Designing an antibody Fv against a helix-turn-helix protein

Look first at the target's tyrosine, which sits at the end of a helix between a leucine and a phenylalanine. Around it, oily and charged side chains mingle on this helix-turn-helix domain-containing protein from Actinomycetota.

Here is the target: MDEKVAKTPRPHMLDVDEVAELLRIKKGSAYEVIRKINAEQEARGRVVIRGRVRSDVFDALYFPEVD

Here is our starting Fv: VH: QVQLVQSGAEVKKPGSSVKVSCKASGGTFGNAAVGWVRQAPGQGLEWVGSVVVSVDFTNYARKFQGRVTITADKSSNIAYMELTSLRFEDTAVYYCARADPRVRKNPFTPAGAILDVWGQGTTVTVSS VL: QSALTQPPSASGSPGQSVTISCTGTYNDNGVDIDFSWYQQHAGKVPKLMIFENSERHSGVPDRFSGSKSGNTASLTVSGLQAEDEADYYCSSYDIVKITVVFGGGTKLTVL

In silico complex, binder last:
Amino acid sequence: MDEKVAKTPRPHMLDVDEVAELLRIKKGSAYEVIRKINAEQEARGRVVIRGRVRSDVFDALYFPEVD
Amino acid sequence: QVQLVQSGAEVKKPGSSVKVSCKASGGTFGNAAVGWVRQAPGQGLEWVGSVVVSVDFTNYARKFQGRVTITADKSSNIAYMELTSLRFEDTAVYYCARADPRVRKNPFTPAGAILDVWGQGTTVTVSS
Amino acid sequence: QSALTQPPSASGSPGQSVTISCTGTYNDNGVDIDFSWYQQHAGKVPKLMIFENSERHSGVPDRFSGSKSGNTASLTVSGLQAEDEADYYCSSYDIVKITVVFGGGTKLTVL
């Protein structure tokens, strides 16, 4: 679910189909999840991509590391 | 054993602000979320909001949207809750609580869902 | 916003079993609702007892058990003891709205 730290130049982004599959929810609810996360991120002055969510933020909320 | 130690009691006037601190002692917040829960005298528990410390993601109960700010500093292991435009109805004990993902047994249990360690509470009294 | 409905009170005599219910609202997004239970003695801080419907938190006696059927969670306290007199709160998490909600609490009296 989470990746080991890699020297990746850009964060991986999840789309609605990936979110729906990962959370086992309907596509409409997956759009709501993405919208909710991105509204919080945008309120903090972060750039968001409509219809997509950063995987690092998503994973911290739903699949946090347990090291 | 991690303990959460909160700042001391506060007496505030209506319209002012209060900022309560919550420090992890004997450990760190790590990848945990910190939730804030209040309890008015003789009343039940009411969730105020939370922060997922690793990514500084916050969410607030609708009732508090616009008046509350929750922050966390992972390096100092201190979380804060600030409540502005205080009203008499905000008189309560404010608890911080840790939601440690290591507690969960279901991989689909999200951060913030299980509040396993609680602070001692901070009494906030709003009076004129 | 979301409501979890608990009876305001419950009671039992020492040695008996008592069950406290907690009923939430179904949602259409296909996600099972998991419940937690917290105990709060008068003047004390809340303590996690049960999480994920039936998982007992570390140090909680096995006479405390939890279950879920549909949208109703149950906390059962068997072999009731005087020290079990406390307020009990259920809680759930909305995976879509990313919020937590508590029930109104149940005051358990040991007769």

Every structure and outcome we discuss is computed, a model's judgment of the interface rather than a measurement. Binder residues carry H: or L: for the heavy or light chain, numbered sequentially along each. Target residues have no prefix.

1. We begin with L:Asn29Asp/L:Thr99Tyr. The asparagine, in CDR-L1, grazes Lys26 and Ser29, while the threonine has no steady partner. With these changes, predicted affinity holds about steady. The aspartate lies near the like-charged Glu32, the tyrosine finds no partner, and L:Ile95 slips off Tyr62, all at little apparent cost.

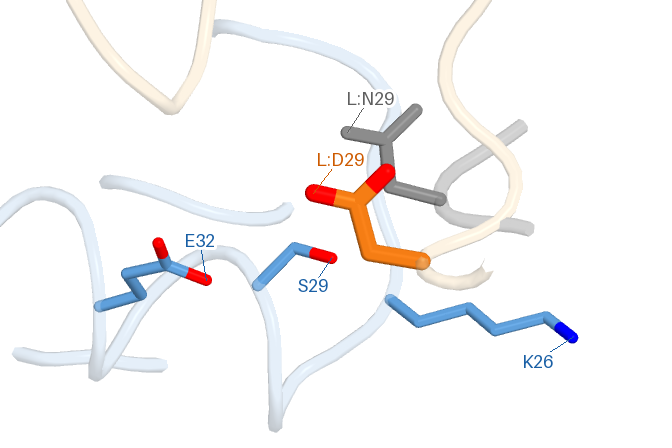
L:Asn29Asp beside Lys26, Ser29 and Glu32, with the old side chain gray, the new one orange and target residues blue. In every panel, a dashed line is a polar contact in that particular model; some don't hold up in repeat predictions, and the text doesn't count them.

2. Next comes H:Phe57Lys/L:Asp28Glu. The CDR-H2 phenylalanine rests against Ile37, Glu40 and Leu61, and the aspartate has no lasting contact. Predicted binding drops sharply. No reliable pose emerges, but we may suspect that a charged lysine is a poor substitute for a ring on this partly oily patch.

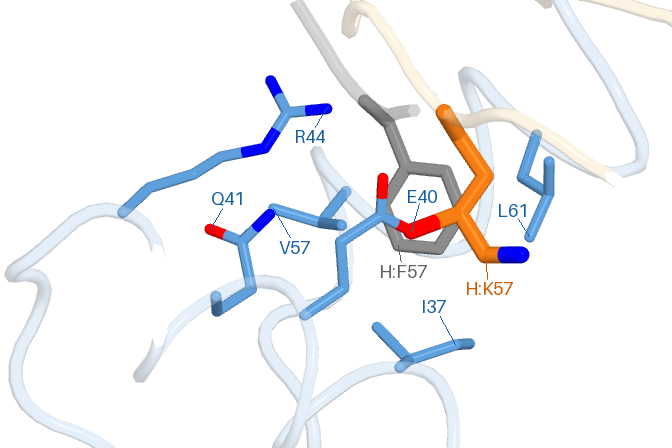
H:Phe57Lys with Ile37, Glu40 and Leu61.

3. Consider H:Asp56Asn/H:Arg104Ser. The aspartate holds Arg44 through a salt bridge and a backbone hydrogen bond, while the CDR-H3 arginine lies against Pro64 and bonds to its backbone. Modelled affinity roughly equals that of the best design so far. Only the backbone bond to Arg44 survives, which suggests that neither original side chain is essential.

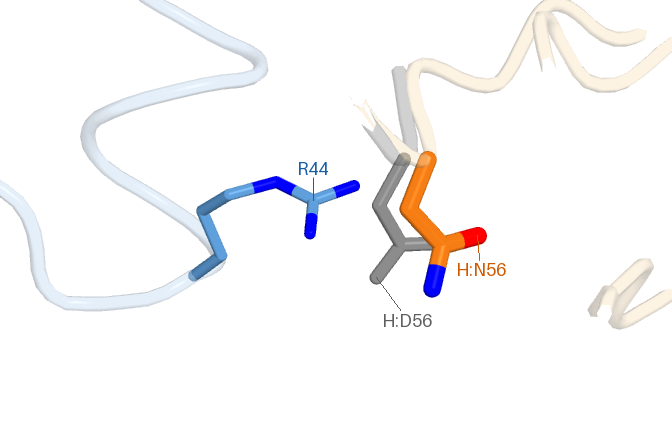
H:Asp56Asn with Arg44.

4. In H:Asp56Asn/H:Thr58Val, the same aspartate changes along with a threonine that hydrogen-bonds to Glu40 and Arg44. This mutant is predicted to be about as good a binder as the best design so far. Valine leans on Glu40, and both positions keep their backbone bonds, so the main chain probably does much of the work here.

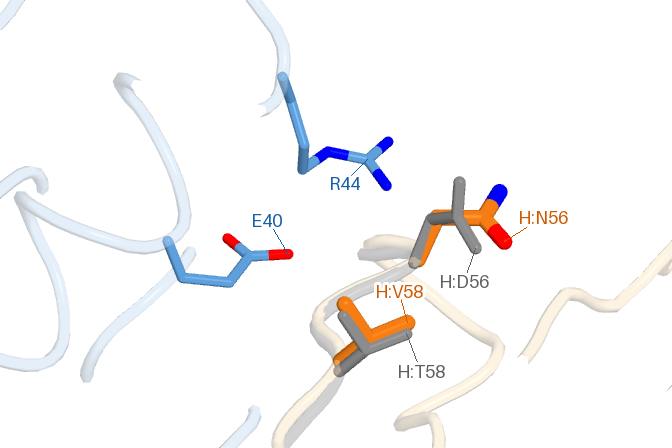
H:Asp56Asn/H:Thr58Val with Glu40 and Arg44.

5. H:Phe57Leu/L:Val96Leu replaces the ring against Ile37, Glu40 and Leu61, and a CDR-L3 valine against Glu32 and Val33. We would expect this mutant to bind more weakly than the best design so far. Its pose is too uncertain to read. Both replacements are hydrophobic, so shape may matter, though we cannot say at which position.

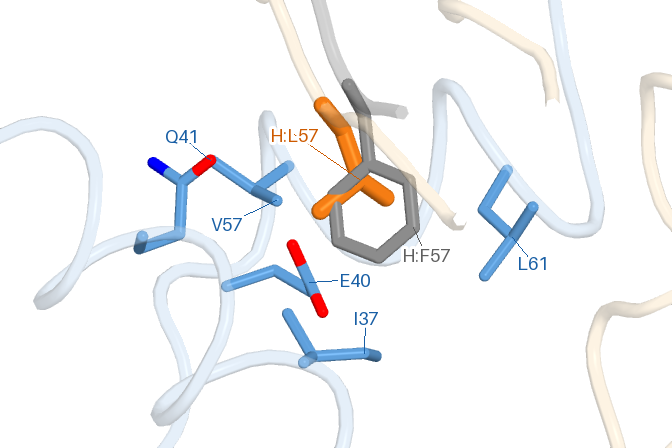
H:Phe57Leu with Ile37, Glu40 and Leu61.

6. Now take H:Phe57Lys/H:Phe108Tyr, which changes that same ring and a CDR-H3 ring touching Arg24 and Phe63. Predicted affinity falls. Lysine gains a salt bridge to Glu40 but misses Ile37, and neighboring H:Thr58 loses its bonds to Glu40. Tyrosine keeps Arg24 but leaves Phe63. The new ion pair apparently cannot repay these losses.

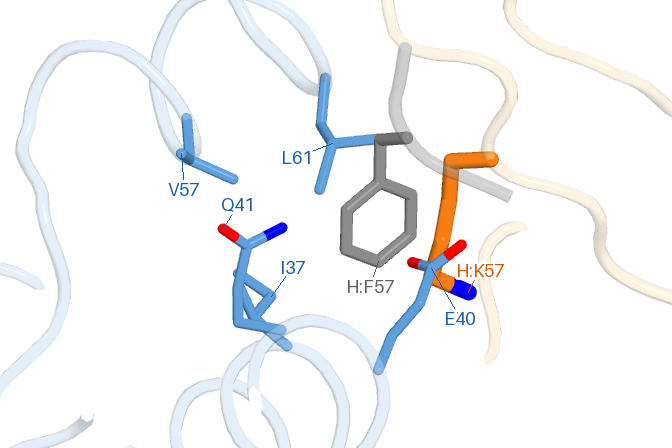
H:Phe57Lys with Ile37, Glu40 and Leu61.

7. H:Val55Asn/L:Val96Pro exchanges two valines, the first touching Ala60 and the second Glu32 and Val33. Computed binding drops. We have no dependable pose, so we can only guess that asparagine is too polar for Ala60, or that proline distorts CDR-L3.

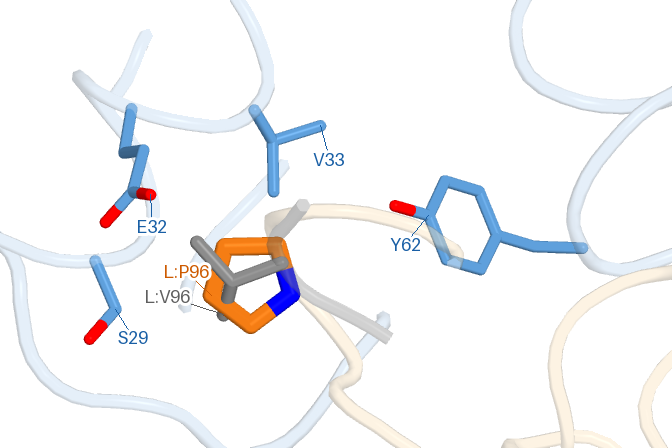
L:Val96Pro with Ser29, Glu32, Val33 and Tyr62.

8. With H:Asp56Glu/H:Phe57His, we alter the salt-bridge partner of Arg44 and the ring over Ile37, Glu40 and Leu61. Predicted affinity about matches that of the best design so far. Glutamate preserves the bridge, histidine reaches those same residues, and H:Asn31 gains a bond to Asp67. A flat aromatic ring seems to suit this patch, even a fairly polar one.

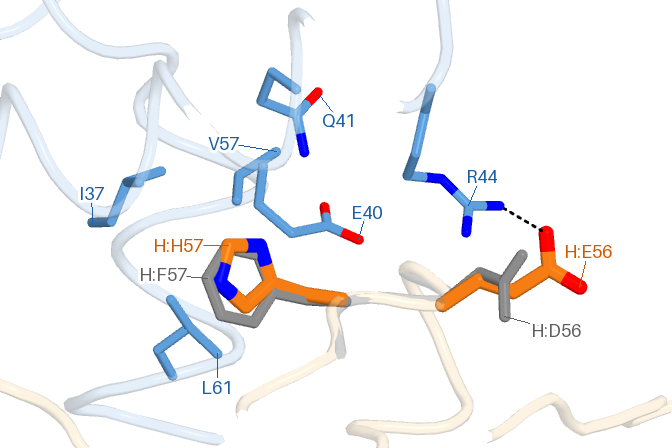
H:Asp56Glu/H:Phe57His with Ile37, Glu40, Arg44 and Leu61.

9. H:Asn31His/H:Asp56Gly replaces a CDR-H1 asparagine bonded to the backbone of Glu65, and the aspartate paired with Arg44. The model makes this mutant a better binder than the best design so far, and we carry both changes forward. Histidine lies against Glu65. Glycine gives up the salt bridge but keeps the backbone bond, and the backbone of H:Val55 now bonds to Arg44 too, although L:Ile95 leaves Tyr62. Glycine's flexibility may help the loop settle, but histidine could equally account for the gain.

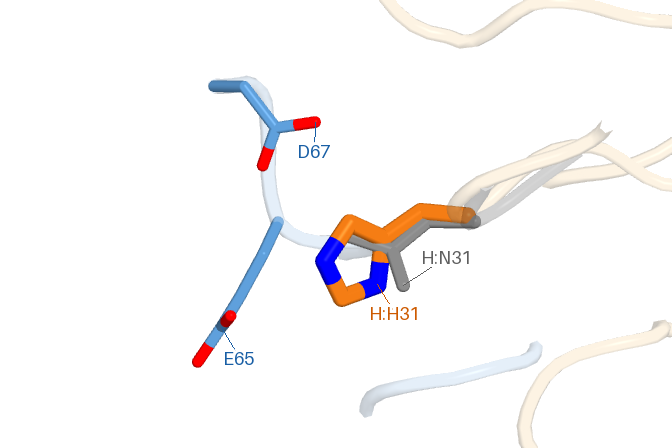
H:Asn31His with Glu65 and Asp67.

10. We turn to H:Ser54Glu/H:Phe57Asn. The serine brushes Ala60, and the ring now covers Val57 as well as Ile37, Glu40 and Leu61. We would expect much weaker binding than from the best design so far. Glutamate finds no steady partner. Asparagine touches Glu40 and bonds to Gln41 but abandons the hydrophobic residues. That is the likely cost, and a new salt bridge from L:Lys97 to Glu32 does not make up for it.

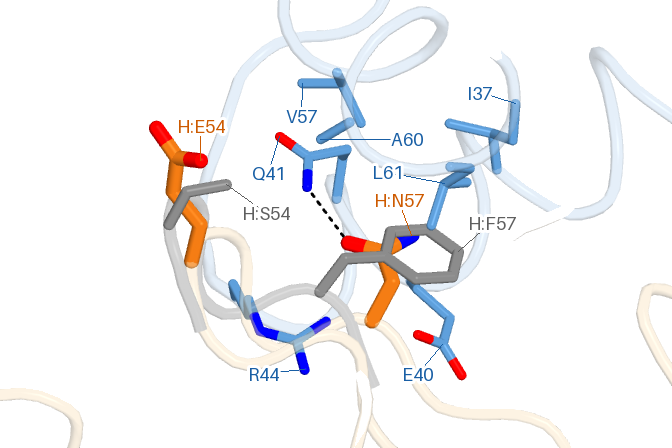
H:Ser54Glu/H:Phe57Asn with Ile37, Glu40, Gln41, Val57, Ala60 and Leu61.

11. H:Thr58Ser/H:Arg104His changes the threonine bonded to Glu40 and the arginine that holds Pro64. Modelled affinity falls. Serine retains only the backbone bond, and histidine makes no stable contact. Mutants 3 and 4 tolerated similar losses, so the contacts do not readily explain this result.

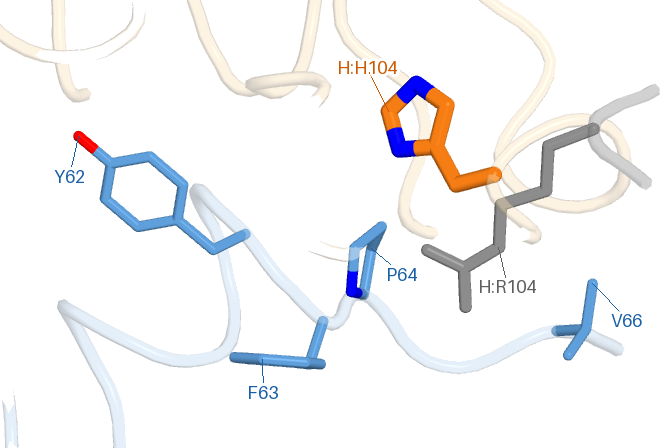
H:Arg104His with Tyr62, Phe63, Pro64 and Val66.

12. Next is L:Asn29Asp/L:Val96Ile. The asparagine now hydrogen-bonds to Ser29, and the valine sits against Glu32 and Val33. Predicted binding rises, and we keep both changes. Aspartate retains its bond, isoleucine extends to Ser29, and H:His31 picks up Asp67. Isoleucine, branched like valine but longer, may fill the space better. The aspartate did little in mutant 1, but that was in different company, so the credit remains uncertain.

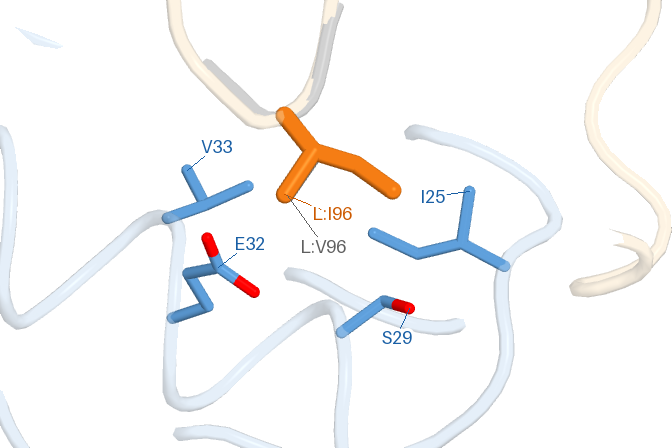
L:Val96Ile with Ile25, Ser29, Glu32 and Val33.

13. L:Ile96Lys/L:Ile98Val changes two CDR-L3 isoleucines, one against Ser29, Glu32 and Val33, the other against Lys36 and Tyr62. Computed affinity trails far behind that of the best design so far. Lysine forms a salt bridge with Glu32 but loses Val33, and the shorter valine only skims its neighbors. Snug nonpolar contact seems to be worth more here than an exposed charge pair.

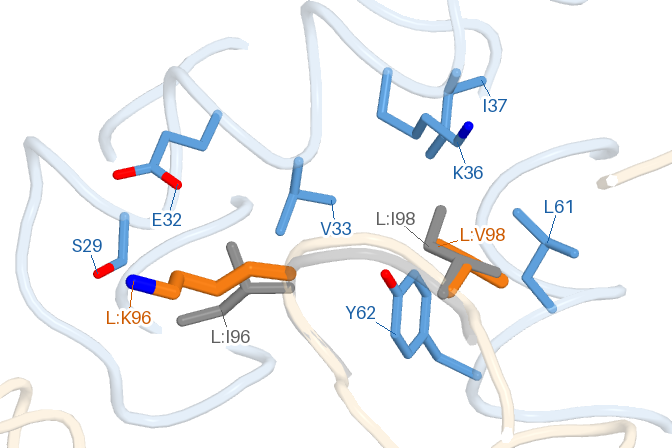
L:Ile96Lys/L:Ile98Val with Ser29, Glu32, Val33, Lys36 and Tyr62.

14. In L:Asp28Tyr/L:Ile96Asp, we replace an aspartate whose backbone bonds to Lys26, and the isoleucine over Ser29, Glu32 and Val33. This mutant is predicted to be a far worse binder than the best design so far. The model settles on no trustworthy pose. Repulsion between the new aspartate and Glu32 is plausible, though the bulky tyrosine may contribute.

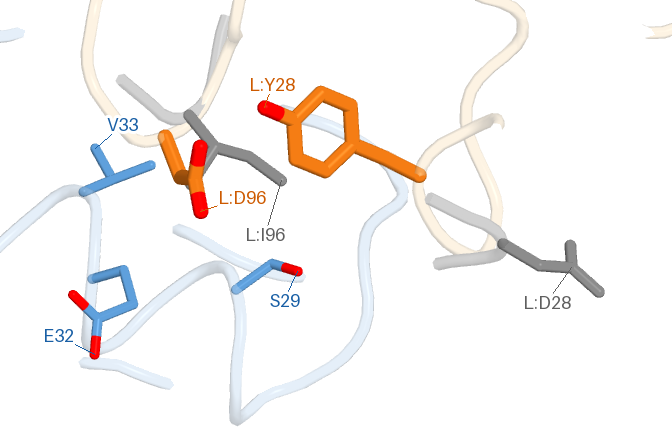
L:Asp28Tyr/L:Ile96Asp with Ser29, Glu32 and Val33.

15. H:Val52Phe/H:Pro107Ser exchanges a CDR-H2 valine touching Ala60 and Leu61, and a CDR-H3 proline that grazes Tyr62 and Phe63. We would expect tighter binding than from the best design so far, and both changes stay. Phenylalanine rests on Leu61, serine remains marginal, and contacts elsewhere with Tyr62, Pro64 and Asp67 disappear. The larger ring may cover Leu61 better, but the contacts leave the gain largely unexplained.

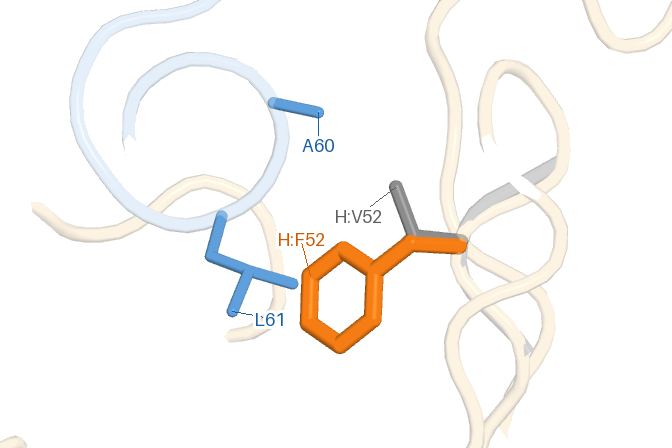
H:Val52Phe with Ala60 and Leu61.

16. H:Asn59Ser/L:Ile95Thr changes an asparagine bonded to Lys36 and an isoleucine whose backbone bonds to Tyr62. Predicted affinity holds roughly steady, so the best design so far stands. Serine scarcely reaches Lys36, while threonine keeps the backbone bond and nestles against Tyr62. Either the effects offset each other or both positions are forgiving.

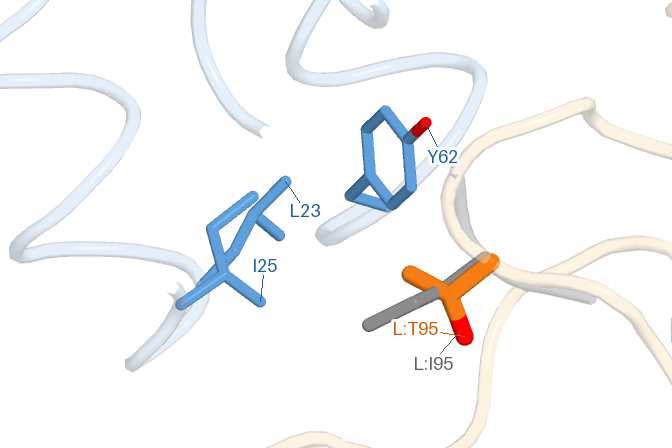
L:Ile95Thr with Leu23, Ile25 and Tyr62.

Our best design overall is mutant 15, which combines H:Asn31His/H:Asp56Gly, L:Asn29Asp/L:Val96Ile and H:Val52Phe/H:Pro107Ser. It is predicted to bind far better than the starting Fv, with a confidently modelled interface.

Here is its sequence: VH: QVQLVQSGAEVKKPGSSVKVSCKASGGTFGHAAVGWVRQAPGQGLEWVGSVFVSVGFTNYARKFQGRVTITADKSSNIAYMELTSLRFEDTAVYYCARADPRVRKNSFTPAGAILDVWGQGTTVTVSS VL: QSALTQPPSASGSPGQSVTISCTGTYNDDGVDIDFSWYQQHAGKVPKLMIFENSERHSGVPDRFSGSKSGNTASLTVSGLQAEDEADYYCSSYDIIKITVVFGGGTKLTVL

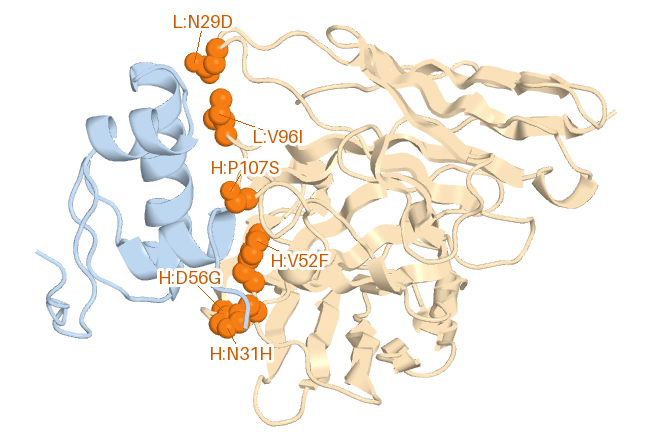
The whole final complex, with the target pale blue, the binder pale orange and side chains that differ from the start as orange spheres.

So what does this target want? With the caution that our changes always come in pairs, the predictions favor covering its hydrophobic patches with well-fitting side chains. That means an aromatic ring at H:57 over Ile37 and Leu61, and valine or isoleucine at L:96 against Val33. The best design also sets H:Phe52 on Leu61, H:Phe108 against Arg24 and Phe63, H:His31 on Glu65, and L:Asp29 by Lys26 and Ser29.

Much of the polar grip comes from the binder's backbone: H:55 and H:56 to Arg44, H:58 to Glu40, H:111 to Leu61, and L:95 to Tyr62. Glycine serves at H:56, where a salt bridge appears optional.

The predictions weigh against losing the ring at H:57, against leucine, proline or a charge at L:96, and against trading hydrophobic contact for a salt bridge to Glu40 or Glu32.